Side-chain replacements in a nanobody designed against a Fusobacteriales helix-turn-helix protein

The target was an HTH cro/C1-type domain-containing protein from Fusobacteriales, and the sequence used may be only one domain of it. The site centered on a helix near its N-terminus and the loop that follows. The binder was a 122-residue nanobody (VHH), and residues are numbered sequentially along each chain, not by an antibody scheme. All structures and binding outcomes here were computed, and none was measured in an assay.

Target sequence: MVNKNLLKSKLALNGYTQKALAEKIEMPVPTLTQKINNLLPFKTTEIGKIQNELKLSNDDVVEIFIKGV

Starting binder sequence: QVQLQESGGGSVQPGGSLTLSCAASGYTFDDVAFGWFRQAPGKENEGVAAILRSTGYATYADSVKGRFTISRDNAKDTVYLRMNSLKPEDTAIYYCASFQEDEDGTRSLIYWGQGTQVTVSS

Here is the predicted structure of the unmutated complex.
């Protein structure tokens, strides 16, 4: 499961709302909300886009998307 | 309309401490997160710390980890940034921001405070 607390806090730290992130990665806002809430899985391409937009380190990606909760 | 007012800024010597406060009024029920940001002279705005309202989960920029602590008192609608072991590099205008979003993310707004100056110099 995605670590949604870490992901949401990284959004805020980078000055992003979920809507702004969804627009940047070309994902419908409701879809991003479902994925953040662990109702749908993230694709690997989506994780890469999020990493670029939020300037996530590889360790951040592991903690958020691989280890998760 | 949400209004944010920072306070607690000032001048300190290196190694000193300050605590910033951000008082919020006019909040909506869509408040999901709060952040502290700073802008040093000639530099871009950067995130310092953020805290989630629902869980109190907090994250920090690498440059301040271990020195700064963000906290939130929901009963007082106030967010704090406790800054210890201050360095000249921490000199900046500090802004608080409130992230307001619907559960679906269809309404997304960021409200900014006016800023408070922190100066760290000998």
């Amino acid at each position: 499961m995605v670590n949604k607390n870490l992901l949401k806090s990284k959004l805020a730290l980078n000055g992003y709302t979920q809507k702004a992130l969804a627009e940047k990665i070309e994902m419908p806002v409701p879809t991003l909300t479902q994925k953040i809430n662990n109702l749908l899985p993230f694709k690997t391409t989506e994780i890469g886009k999020i990493q670029n937009e939020l300037k996530l380190s590889n360790d951040d990606v592991v903690e958020i998307f691989i280890k998760g909760v | 309309q949400v209004q944010l007012q920072e306070s607690g800024g000032g001048s300190v010597q290196p190694g000193g401490s300050l605590t910033l406060s951000c008082a919020a009024s006019g909040y909506t029920f869509d408040d999901v997160a709060f952040g502290w940001f700073r802008q040093a002279p000639g530099k871009e705005n950067e995130g310092v710390a953020a805290i989630l309202r629902s869980t109190g989960y907090a994250t920090y920029a690498d440059s301040v980890k271990g020195r700064f602590t963000i906290s939130r008192d929901n009963a007082k609608d106030t967010v704090y940034l406790r800054m210890n072991s201050l360095k000249p590099e921490d000199t900046a205008i500090y802004y608080c921001a409130s992230f307001q979003e619907d559960e679906d993310g269809t309404r997304s707004l960021i409200y900014w405070g006016q800023g408070t100056q922190v100066t760290v110099s000998s």

In the starting model, the binder's CDR2 residues Ala50, Leu52, Thr55, Tyr57 and Thr59 lay along the target helix from Asn5 to Leu13, and framework Phe37 rested on target Leu13 and Gly15. CDR3 used Phe99, Glu101, Ser108 and Ile110 to cover the end of that helix, the Gly15–Thr17 loop, and Gln18 and Lys19 beyond it. Each variant was built on and compared with the parent sequence, meaning the best design up to that point.

The predicted effect of L52W on binding was strongly detrimental. Binder Leu52, in CDR2, had sat against target Asn5, Lys8 and Ser9, whereas the tryptophan variant could not be placed reliably on the target. An indole ring was probably too bulky for this spot against the helix. Leucine was kept.

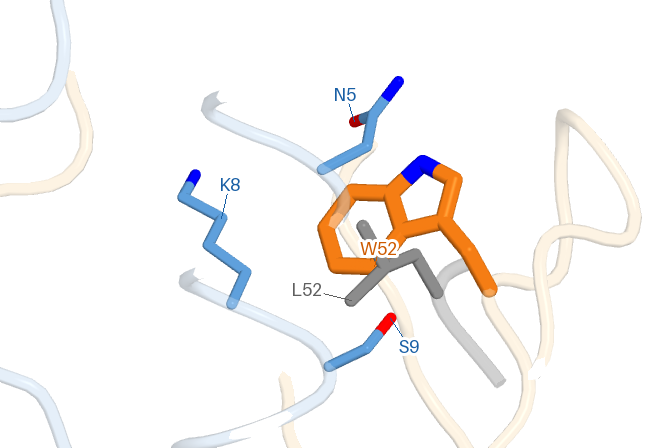
L52W beside target Asn5, Lys8 and Ser9, with the old side chain in gray, the new one in orange and target residues in blue. Throughout, dashed lines are the polar contacts of just the one model drawn; the discussion ignores those that don't recur across predictions.

Were the binder to take on Y57S/S108L, the expected result would be a large loss of binding. Binder Tyr57 in CDR2 had covered target Asn5, Leu6 and Ser9, and Ser108 in CDR3 had lain against target Thr17 and Lys19. No dependable binding arrangement emerged for the variant. Losing a broad ring and adding bulk beside the loop were both plausible causes, and neither replacement was retained.

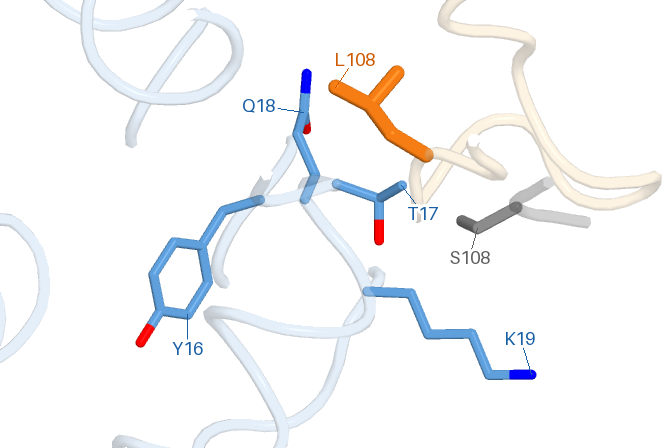
S108L near target Tyr16, Thr17, Gln18 and Lys19, with the variant laid onto the parent's pose.

Carrying Q100L/E101D/S108G, all in CDR3, the binder was predicted to bind better than the parent sequence. Binder Glu101 had packed against target Thr17 and Gln18 and hydrogen-bonded to the Gln18 backbone, while the shorter aspartate only grazed Gln18. Gly108 kept just a faint touch on target Thr17 and Lys19, and neither glutamine nor leucine at 100 made steady contact. Elsewhere, binder Asp31 gained a salt bridge to target Lys8. The thinner local contacts did not explain the gain, and no single replacement could be credited. All three were carried forward.

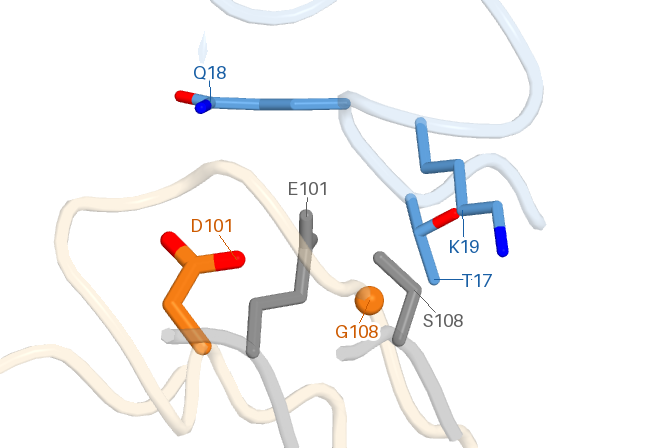
E101D and S108G next to target Thr17, Gln18 and Lys19.

The computed effect of F99D/L109N, also in CDR3, was favorable. Binder Phe99 had covered target Ala12, Gly15 and Tyr16, whereas Asp99 merely brushed Thr17, as did both the old and new residues at 109. Binder Leu100 now took over the packing on target Ala12 and Gly15, and Asp101 came against Lys8, although the Asp31 salt bridge and the contact of Leu52 with target Ser9 were lost. CDR3 appeared to have settled into a new register, with leucine covering the small residues at the helix end. This variant became the parent sequence.

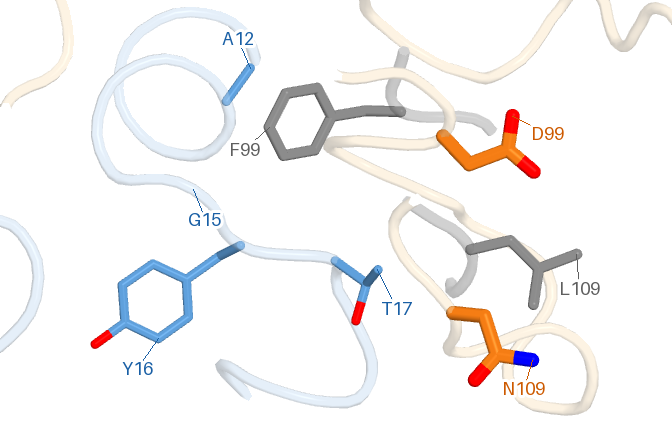
F99D and L109N with target Ala12, Gly15, Tyr16 and Thr17.

Were the binder to take on A50G, the model predicted a large loss of binding. The methyl group of binder Ala50 in CDR2 had fitted against target Ala12 and Leu13, which glycine hardly reached. Binder Thr59 gained a hydrogen bond to the target Ser9 backbone but left Leu13, and Ile110 left target Tyr16. Removing the methyl likely opened a gap in a close hydrophobic fit, and glycine may also have loosened the backbone. Alanine stayed.

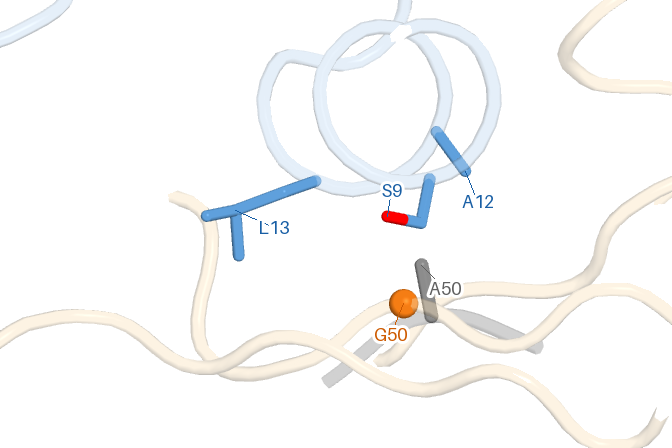
A50G facing target Ser9, Ala12 and Leu13.

Carrying A50V/Y57N, the binder was, in relation to the parent sequence, greatly impaired in predicted binding. Binder Val50 kept target Ala12 and Leu13 and added Ser9, but Asn57 held none of the tyrosine's contacts with target Asn5, Leu6 and Ser9. Binder Asp101 also lost its hydrogen bonds to target Tyr16 and Gln18. The missing ring was a likely contributor, though the branched valine might also have pushed the surfaces apart. The pair was dropped.

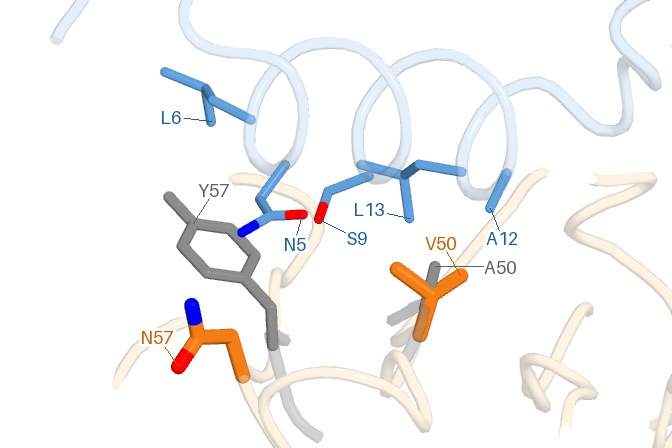
A50V and Y57N along target Asn5, Leu6, Ser9, Ala12 and Leu13.

The modelled effect of T55G on binding was strongly detrimental. Binder Thr55 in CDR2 had only skimmed target Asn5, and glycine made no lasting contact. Farther away, binder Leu100 came off target Gly15, and Asp101 lost its backbone hydrogen bond with target Tyr16. So light a contact could hardly account for the loss, which suggested that threonine helped hold the shape of CDR2. It was kept.

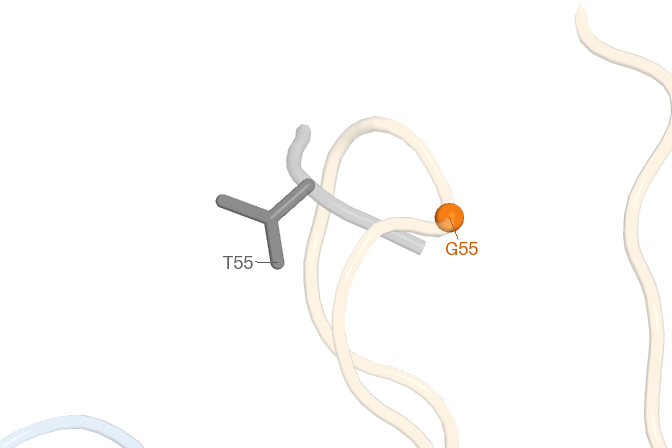
T55G, with the parent binder laid onto the variant's pose and no target residue close enough to draw.

Were the binder to take on Y57R/D101L, predicted binding would fall sharply. Besides removing the binder's Tyr57 ring from the helix, this variant gave up Asp101, which had packed against target Lys8 and Leu11, formed a salt bridge with Lys8, and hydrogen-bonded to Gln18 and, backbone to backbone, to Tyr16. No credible pose was found. Leucine cannot pair with a charge, and arginine may have been unwelcome on a lysine-rich helix, but their effects could not be separated. The parent sequence stood.

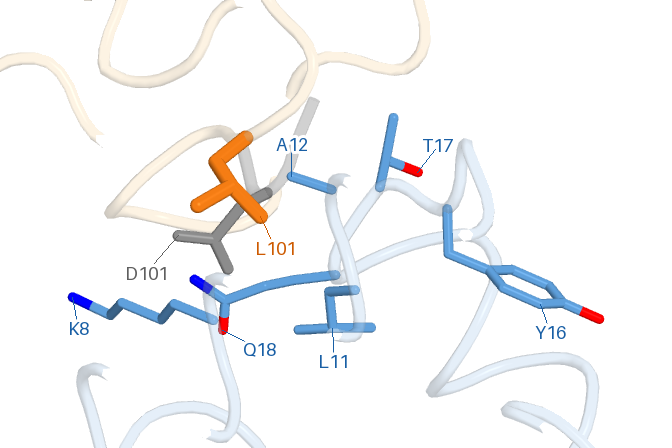
D101L among target Lys8, Leu11, Ala12, Tyr16, Thr17 and Gln18.

Carrying Y57S/L100F/D102Y, the binder was expected to bind far more weakly than the parent sequence. Binder Ser57 scarcely reached target Asn5 and Ser9, and Phe100 did not keep leucine's hold on target Ala12 and Gly15. Binder Asp102 had packed on target Thr17 and shared a backbone hydrogen bond with Gln18, whereas tyrosine only brushed Gln18. The larger rings may have unseated CDR3, though CDR2 had lost contact too. None of the three was adopted.

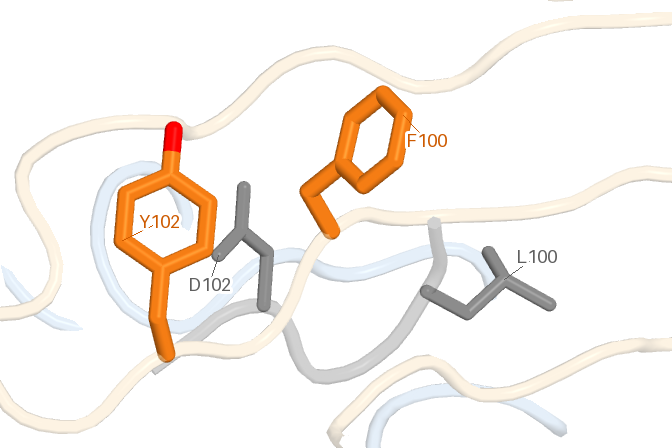
L100F and D102Y, with the parent binder laid onto the variant's pose and no target residue within drawing range.

The predicted effect of G108H was detrimental. Binder Gly108 had lightly touched target Thr17 and Lys19. Histidine packed more fully against Lys19, but binder Ile110 lost target Tyr16. The added contact did not pay off, perhaps because this turn of CDR3 was better served by a small, flexible residue. Glycine remained.

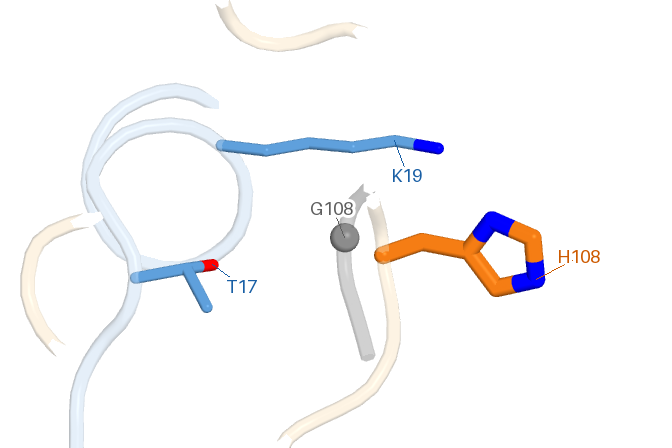
G108H beside target Thr17 and Lys19.

Were the binder to take on L100E, the computed result would be a loss of binding. Binder Glu100 made no steady contact where leucine had covered target Ala12 and Gly15. Its neighbor Asp101 lost the salt bridge to target Lys8 and the backbone bond to Tyr16, while binder Asp31 paired with Lys8 instead. A carboxylate was presumably a poor match for a patch offering a methyl group and bare backbone. The replacement was set aside.

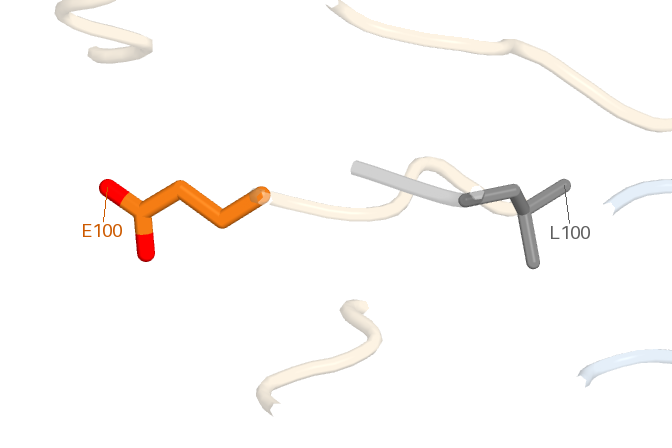
L100E, with the parent binder laid onto the variant's pose and no target residue near enough to show.

Carrying L52P/D101W/N109G, the binder was severely impaired in predicted binding, and its position on the target was left uncertain. Binder Leu52 had rested on target Asn5 and Lys8, Asp101 had linked Lys8 with Tyr16 and Gln18, and Asn109 had only grazed Thr17. Proline could have distorted CDR2, and tryptophan put an uncharged ring where the salt bridge had been, but no one replacement could be blamed. The parent sequence was unchanged.

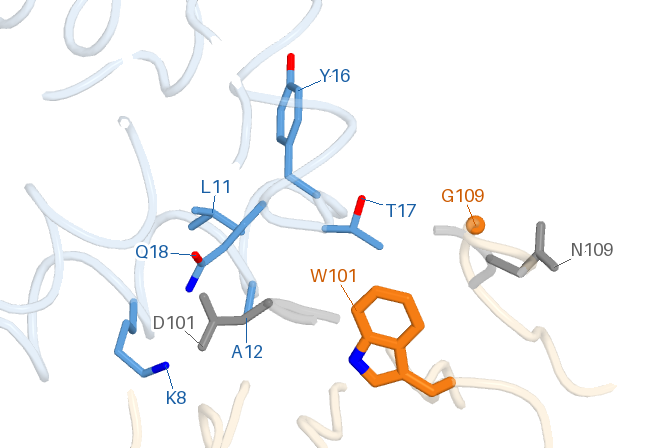
D101W and N109G near target Lys8, Leu11, Ala12 and Tyr16 through Gln18, with the variant laid onto the parent's pose.

The expected effect of L52V/Y57L/E103G on binding was strongly detrimental. Binder Val52 met target Ser9 instead of Asn5 and Lys8, while Leu57 kept target Asn5 and Leu6 but not Ser9. Binder Glu103 in CDR3 had formed a salt bridge with target Lys8 and packed on Gln18, whereas glycine offered only a backbone hydrogen bond to target Asn37. Binder Thr59 also slipped off target Leu13, and Leu100 off Ala12. The smaller side chains together seemed to let the binder shift along the helix, and they were not kept.

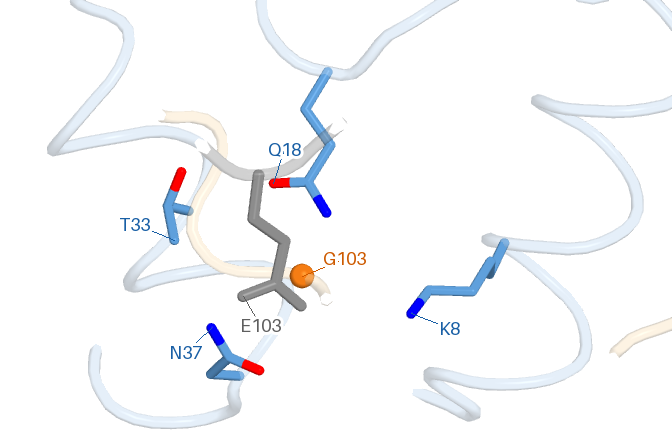
E103G with target Lys8, Gln18, Thr33 and Asn37.

Were the binder to take on L100Q, the predicted result would be a large loss of binding. Restoring the starting glutamine gave up the packing on target Ala12 and Gly15, and binder Asp101 again lost its salt bridge to target Lys8. With glutamate and glutamine both disfavored, the trouble at binder position 100 appeared to be polarity rather than charge alone, at least once Phe99 no longer covered that patch. Leucine was retained.

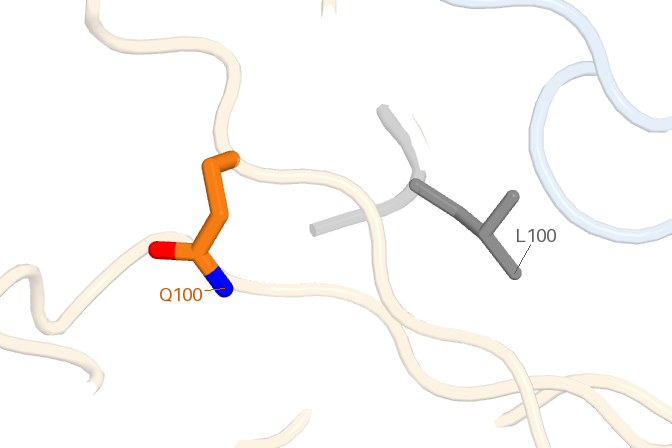
L100Q, with the parent binder laid onto the variant's pose and no target residue close enough to appear.

Carrying A33E, the binder was predicted to bind far less well than the parent sequence. Binder Ala33 in CDR1 had just touched target Ala12, and the glutamate variant yielded no trustworthy pose. A long, charged side chain probably had neither room nor a partner beside this nonpolar part of the helix. The variant was discarded.

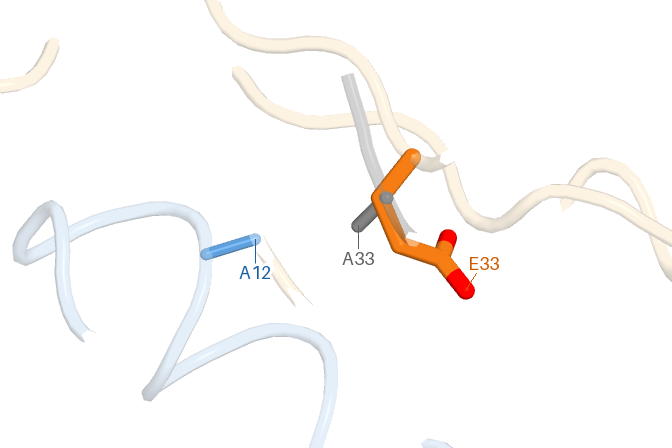
A33E opposite target Ala12.

The computed effect of E103I on binding was detrimental. Binder Ile103 only skimmed target Gln18, Thr33 and Asn37, in place of glutamate's salt bridge to Lys8 and packing on Gln18. Binder Ile110 also lost target Tyr16. This single replacement suggested that the carboxylate was useful here and that hydrophobic bulk could not stand in for it. Glutamate stayed.

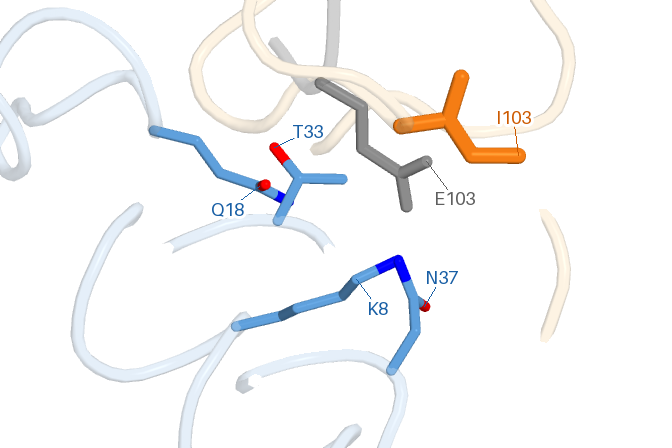
E103I among target Lys8, Gln18, Thr33 and Asn37.

Were the binder to take on T28I, the predicted result would be an improvement in binding. Neither threonine nor isoleucine at this CDR1 position had steady contact with the target, and the only gain was that binder Glu103 packed against target Thr33. The contacts did not really explain the improvement, which may have come indirectly through loop shape. The replacement entered the parent sequence.

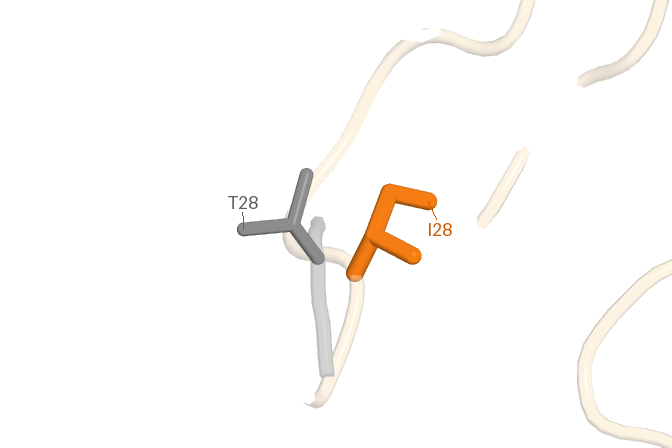
T28I, with no target residue close enough to be drawn.

Carrying A50G/L100N/E103D, the binder was greatly impaired in modelled binding and found no well-defined place on the target. Binder Ala50 had packed on target Ala12 and Leu13, Leu100 on Ala12 and Gly15, and Glu103 on Gln18 and Thr33 while pairing with Lys8. The result agreed with the earlier losses from A50G and from polar residues at 100, so it said little about aspartate at 103. These replacements were not carried forward.

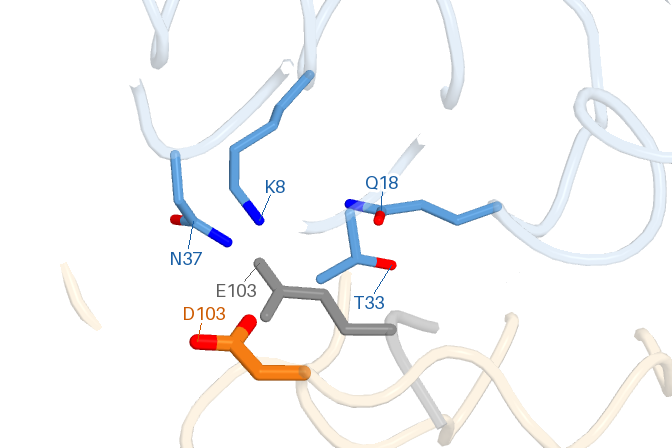
E103D near target Lys8, Gln18, Thr33 and Asn37, with the variant laid onto the parent's pose.

The best design overall carried T28I/F99D/Q100L/E101D/S108G/L109N. It was predicted to bind far better than the starting design, and its interface was modelled with confidence.

Final binder sequence: QVQLQESGGGSVQPGGSLTLSCAASGYIFDDVAFGWFRQAPGKENEGVAAILRSTGYATYADSVKGRFTISRDNAKDTVYLRMNSLKPEDTAIYYCASDLDDEDGTRGNIYWGQGTQVTVSS

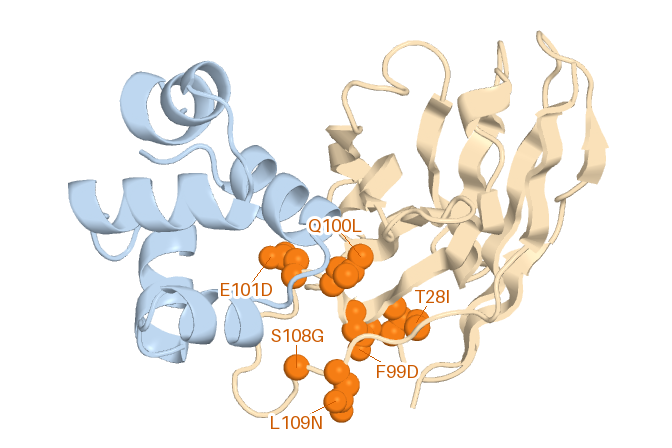
The whole final complex, with the target in pale blue, the binder in pale orange and the side chains that differ from the start as orange spheres.

Taken together, the predictions favored a close, nonpolar fit around target Ala12, Leu13 and Gly15, supplied by binder Phe37, Ala50, Thr59 and Leu100, with a small residue at 33. Along target Asn5 to Ser9 they favored binder Leu52 and Tyr57, with Thr55 in support, although Tyr57 was only ever replaced alongside other residues. Target Lys8 was best met by acidic side chains, binder Asp101 and Glu103. The stretch from target Tyr16 to Lys19 was held by backbone hydrogen bonds from binder Asp101, Asp102 and Arg107 and by packing from Ile110. The predictions also favored Ile28, for unclear reasons, and the Asp99/Asn109 pair. They argued against tryptophan at binder position 52, histidine at 108, glycine at 50 or 55, polar or charged side chains facing target Ala12, and giving up the carboxylates near target Lys8.